The binder, a 73-residue minibinder, covered a stretch of β-sheet on a DUF2283 domain-containing protein from Actinomycetes, along with neighboring loops and a short helical segment. This surface mixed acidic side chains with small nonpolar patches. Nothing here was measured: structures and binding outcomes alike were predicted.

Target sequence: MQISYDAPADAAYIRLGGPLTPGQASQQLHSIQTPGGRGEITLDFDDAGHLLGVEVLSASAVLSPEVLAAATALD

Starting binder: QVIFELKSDEQLKSAERIYKNISDRYYSKENEGLRLEKDGKYISVTLLENAPNHENKYGIAKLFVKILEKVMQ

Structure prediction before any mutation:
Amino acid sequence: MQISYDAPADAAYIRLGGPLTPGQASQQLHSIQTPGGRGEITLDFDDAGHLLGVEVLSASAVLSPEVLAAATALD
Amino acid sequence: QVIFELKSDEQLKSAERIYKNISDRYYSKENEGLRLEKDGKYISVTLLENAPNHENKYGIAKLFVKILEKVMQ
Repeated sequence: MQISYDAPADAAYIRLGGPLTPGQASQQLHSIQTPGGRGEITLDFDDAGHLLGVEVLSASAVLSPEVLAAATALD
Repeated sequence: QVIFELKSDEQLKSAERIYKNISDRYYSKENEGLRLEKDGKYISVTLLENAPNHENKYGIAKLFVKILEKVMQ
């Protein structure tokens, strides 16, 4: 499990397995509001319905500082 | 199509980084669903008709635009 964080965009991606291959994330549940409308989540799934990863928008408002500190920077 | 005005070279670098991340996650080089183009001081995001087998192609485009808006402020 790996978390990457793009600080300028304030967006994080939580990858449950290894690196995604092109087109592997074929299904999404998008535009999911976090409690209080502080951020937004997208869930990525493969064709079989397995959860592959989670995109977190406004990540600094949604993920704890400890989680963000453990994330790999993308810039 | 959504268009942003570039105010710095850093905004262009951020847009290209985000585009690469999104494209690598959802598309291949031969079957891109989104296109990012630069024209002078502007960049544009276009949702392509040929996006493969994604009933969620509009959701992916919306996600990309929302992330870009954070860096284009």

In the starting design, the initial lead, helix 1 paired R17 with target D6 and R25 with target E55, while Y26 hydrogen-bonded to target D44. Helix 2 laid L63, K66 and I67 against target L57.

For H54->I with K66->H, predicted binding was lower than for the starting design. Both positions lay in helix 2. Binder H54 had no stable contact, whereas K66 had formed a salt bridge with target E40, which a shorter, mostly neutral histidine would probably lose. The candidate could not be placed reliably on the target, however, and neither change was tested alone.

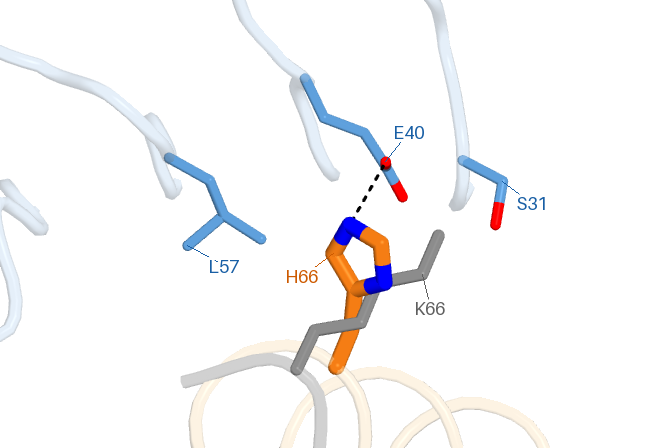
K66->H near target S31, E40 and L57, with the old side chain in gray, the new one in orange and target residues in blue. Dashes in these pictures mark polar contacts in a single prediction; the text counts only contacts that most of the models share.

G59->E was predicted to be neutral for binding. The helix 2 glycine had only grazed target H30, whereas glutamate rested against it. Binder N56 gained a hydrogen bond to that histidine, but N56 and I60 stopped packing against target Q28, perhaps an even exchange. The starting design remained the current lead.

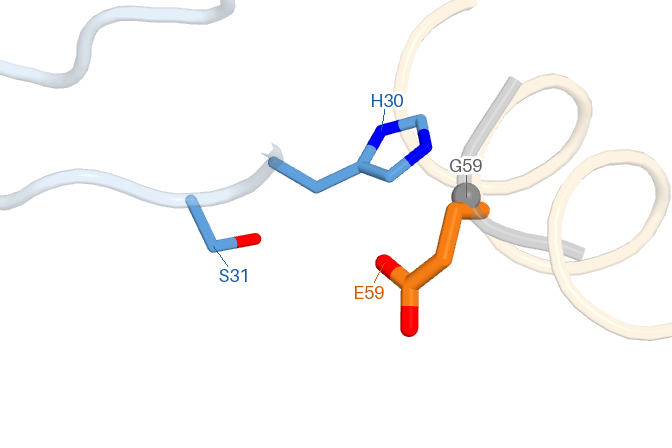
G59->E beside target H30 and S31.

Our model suggested that N21->R with G59->E enhanced recognition of the target. In helix 1, N21 had scarcely reached target L74; arginine lay against it and formed salt bridges with target D6 and E55. Binder E59 again met target H30. Since G59->E alone had been neutral, the gain probably came from extending a positive charge toward the acidic residues. Both changes were carried forward.

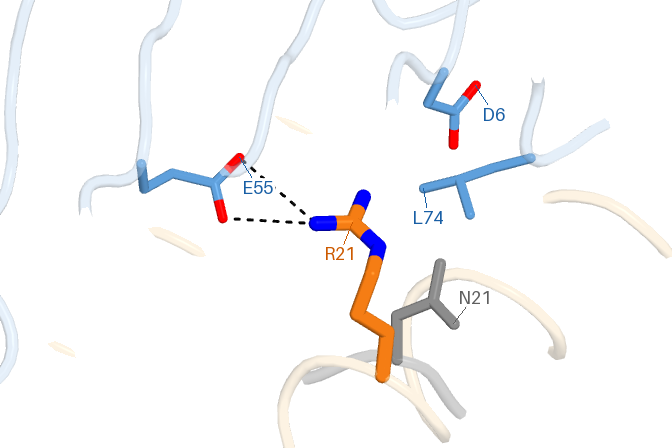
N21->R with target D6, E55 and L74.

In the presence of D24->E, modelled binding appeared unaffected. This helix 1 position hydrogen-bonded to target G23 through backbone atoms both before and after, which may explain why a longer side chain mattered little. The current lead kept D24.

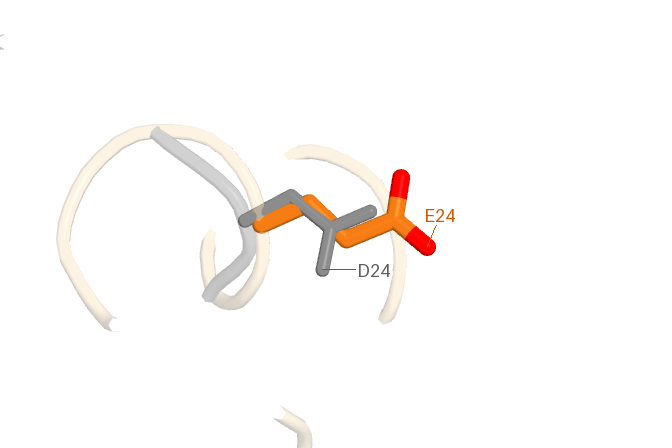
D24->E, with no target residue close enough to be drawn.

For N56->A, the model expected binding to hold. Alanine gave up the hydrogen bonds from this helix 2 position to target Q28 and H30. Either they contributed little or new contacts compensated, such as a hydrogen bond from binder K66 to target S31. The change was not retained.

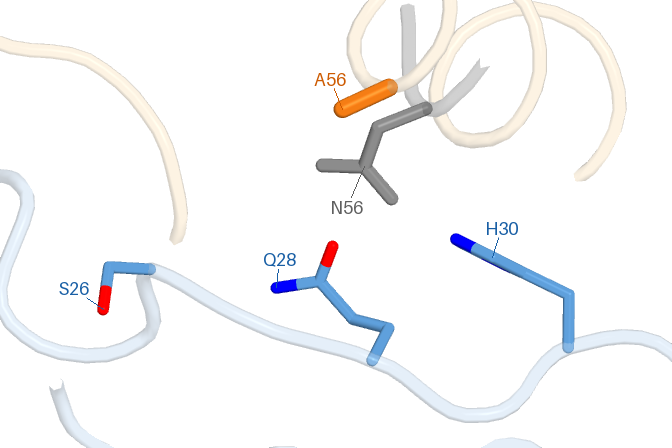
N56->A near target S26, Q28 and H30.

With I18->V, H54->E and I67->M, the binder was predicted to bind more tightly than the current lead. Position 18 still only brushed target D6 and A9, and position 54 still had no lasting contact. In helix 2, M67 kept the contact with target L57 and also reached target A9, while binder S14 settled against target P8. A flexible methionine may suit this nonpolar patch, but no candidate isolated its contribution. All three changes were carried forward.

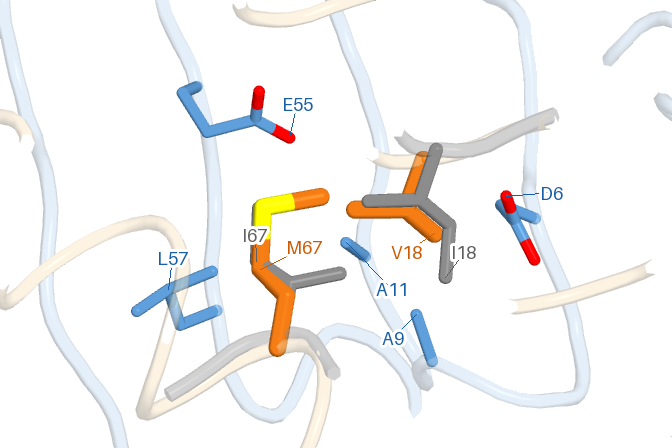
I67->M and I18->V with target D6, A9, A11, E55 and L57.

For R17->N with N53->Y, computed binding was lower. Binder R17 had paired with target D6 and lain along target L74 and D75; asparagine hardly reached D75, and binder R21 lost its salt bridge to target E55. The new loop tyrosine hydrogen-bonded to the backbone of target G23. Losing the charge pairs plausibly outweighed that addition, and the candidate was set aside.

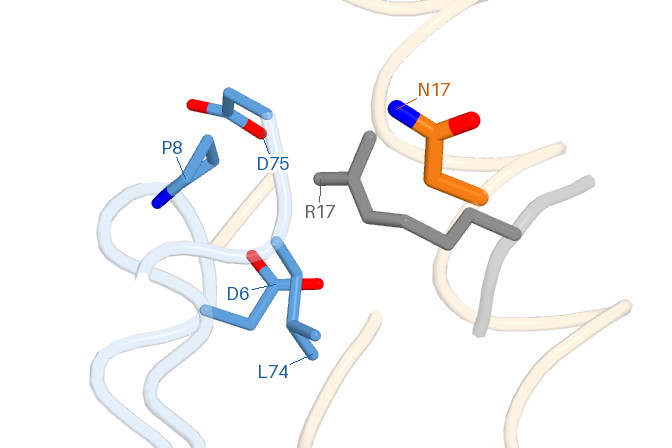
R17->N near target D6, P8, L74 and D75.

The combination of R17->H, R25->N and S28->L was predicted to be strongly unfavorable for binding. H17 touched target D75 but did not pair with target D6, and binder R21 lost its bridge to D6 too. R25 had rested on target Y13 and paired with target D44 and E55, whereas N25 made only glancing contacts. Loop position 28 offered little contact either way. The loss of helix 1 salt bridges was the likely cause, though it could not be assigned to one change.

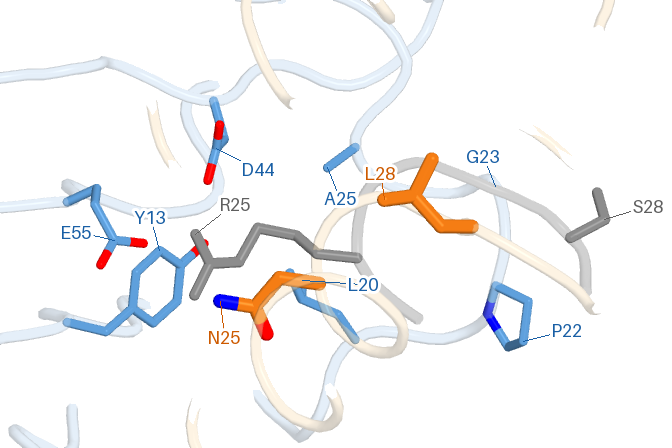
R25->N and S28->L with target Y13, P22, G23, D44 and E55.

The model suggested that Q1->G improved recognition of the target. Neither residue at the binder's N terminus made a stable contact, and although binder M67 newly touched target E55, the contacts did not explain the gain. The change became part of the current lead, in whose modelled structure R17 no longer paired with target D6, nor R21 with target E55.

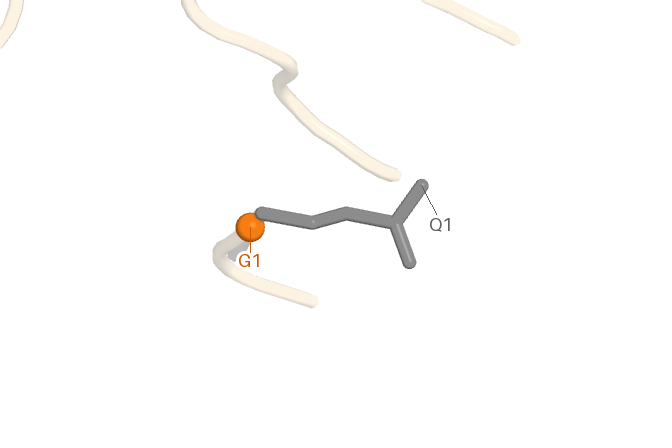
Q1->G, with no target residue near enough to be shown.

In the presence of S14->Y, R25->F and E59->S, predicted binding appeared greatly diminished. Y14 preserved the contact with target P8, and S59 hydrogen-bonded to target H30. F25 lay against target Y13, L20 and A25 but could not replace arginine's salt bridge to target E55. This suggested that nonpolar packing was a poor substitute for charge there, although the other changes may have contributed.

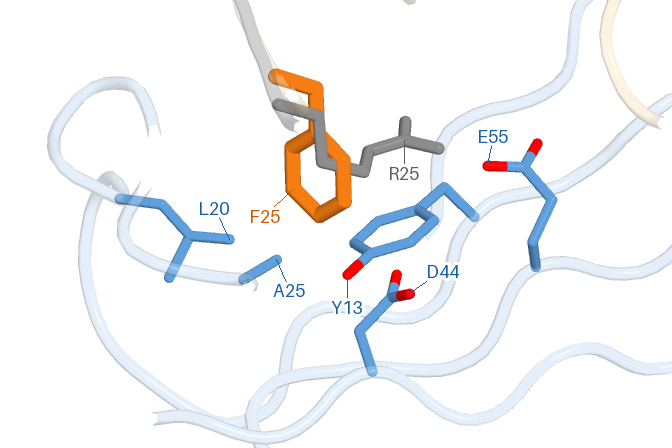
R25->F among target Y13, L20, A25, D44 and E55.

For D24->N with L63->E, the model expected binding to fall. N24 maintained the backbone hydrogen bond to target G23. In helix 2, L63 had leaned on target L57, whereas glutamate brought a negative charge close to target E55. Repulsion and the loss of a hydrophobic contact offered the likeliest explanation, and neither change was kept.

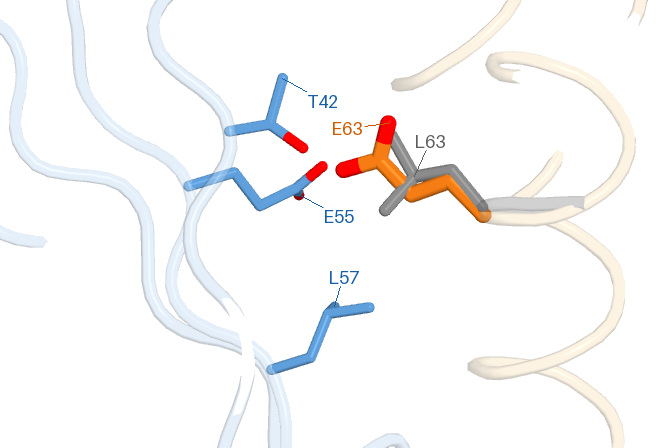
L63->E near target T42, E55 and L57.

With R21->Q, the binder was predicted to bind more loosely than the current lead. Glutamine still touched target L74, but a hydrogen bond replaced the salt bridge to target D6. As a single change, this supported the inference that position 21 benefited from positive charge beyond what a neutral polar side chain supplied.

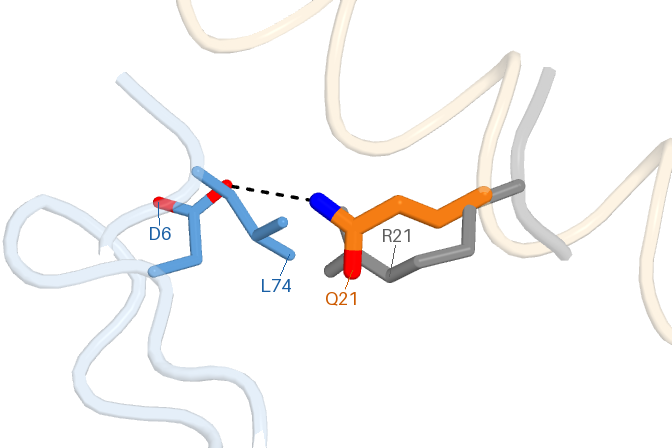
R21->Q beside target D6 and L74.

For R25->F with M67->R, predicted binding was far lower. No reliable bound arrangement emerged, so the new contacts were unknown. The changes removed both the arginine that paired with target E55 and the methionine that lay against target E55 and L57, and either loss could have mattered.

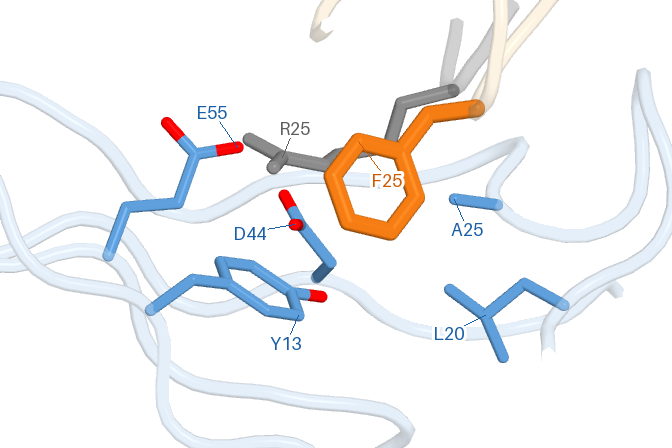
R25->F with target Y13, L20, A25, D44 and E55.

R17->S was computed to be unfavorable for binding. In the current lead, R17 lay against target D75 and hydrogen-bonded to its backbone. Serine made no lasting contact, and binder Y27 lost its backbone hydrogen bond to target G23. Like asparagine earlier, serine was probably too short to engage the target's C terminus.

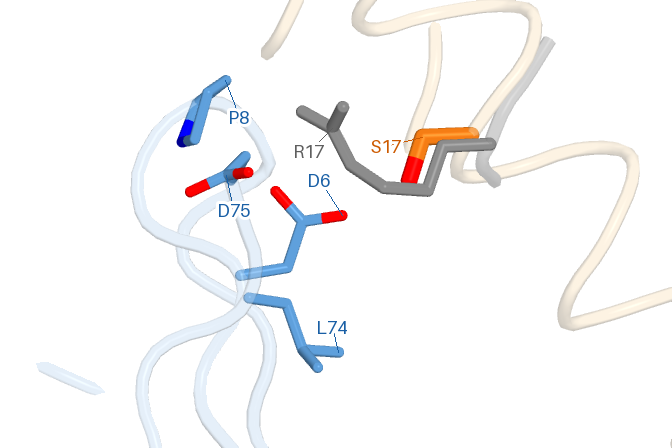
R17->S near target D6, P8, L74 and D75.

Our model suggested that R21->Y, S28->Y and M67->W together severely hindered recognition of the target. The candidate's placement was too uncertain to assign contacts. Replacing R21 removed a charged partner for target D6, and tryptophan may have been too bulky where methionine had met target E55 and L57. Binder S28 had only skimmed target P22 and G23. The three effects could not be separated.

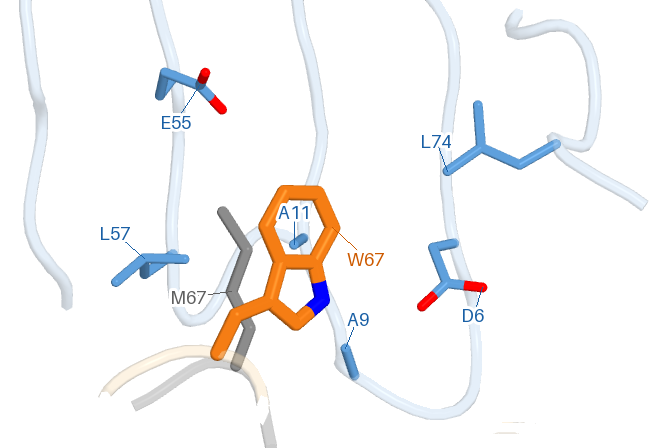
M67->W with target A9, A11, E55 and L57.

In the presence of R21->A and Y26->F, modelled binding appeared sharply reduced. Alanine lost the salt bridge to target D6 and most of the contact with target L74. F26 still sat against target A25, Q28 and D44, but lacked the hydroxyl that had hydrogen-bonded to D44. Both lost polar interactions may have contributed, and the current lead was retained.

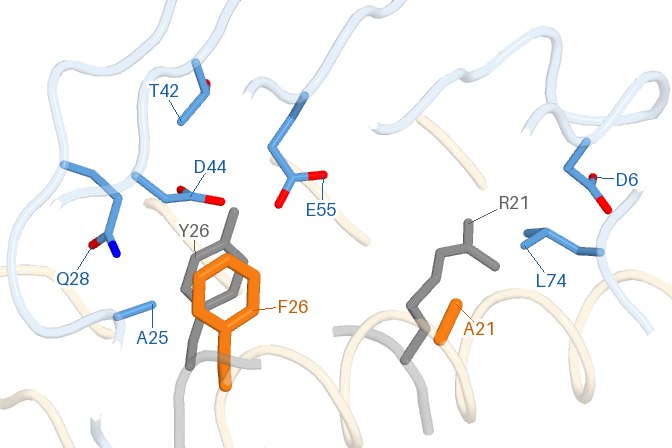
Y26->F and R21->A with target D6, A25, Q28, D44 and L74.

The best design overall carried Q1->G, I18->V, N21->R, H54->E, G59->E and I67->M. Its interface was modelled with confidence, and it was predicted to bind far better than the starting design.

Final binder: GVIFELKSDEQLKSAERVYKRISDRYYSKENEGLRLEKDGKYISVTLLENAPNEENKYEIAKLFVKMLEKVMQ

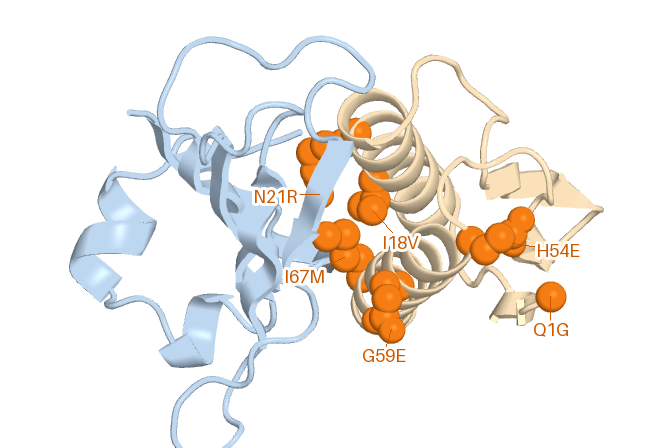
The whole final complex, with the target in pale blue, the binder in pale orange and side chains that differ from the start as orange spheres.

The predictions favored long, positively charged side chains along binder helix 1: R17 reaching target D75, R21 pairing with target D6 beside L74, and R25 pairing with target E55 beside Y13. Single changes supported the first two, whereas R25 was replaced only in combinations. The same caveat applied to binder Y26, whose hydroxyl met target D44, and K66, which paired with target E40. On helix 2, the favored design placed medium-sized nonpolar side chains, L63 and M67, against target L57, with V71 against target P8 and A9. Binder positions 24, 56 and 59 each tolerated a substitution.

The predictions argued against shortening or neutralizing the helix 1 arginines and, less directly, against an acid at binder position 63, near target E55, or a charged or very bulky residue at position 67. Overall, they favored a binder that met the target's acidic residues with arginines while keeping its small nonpolar patches covered.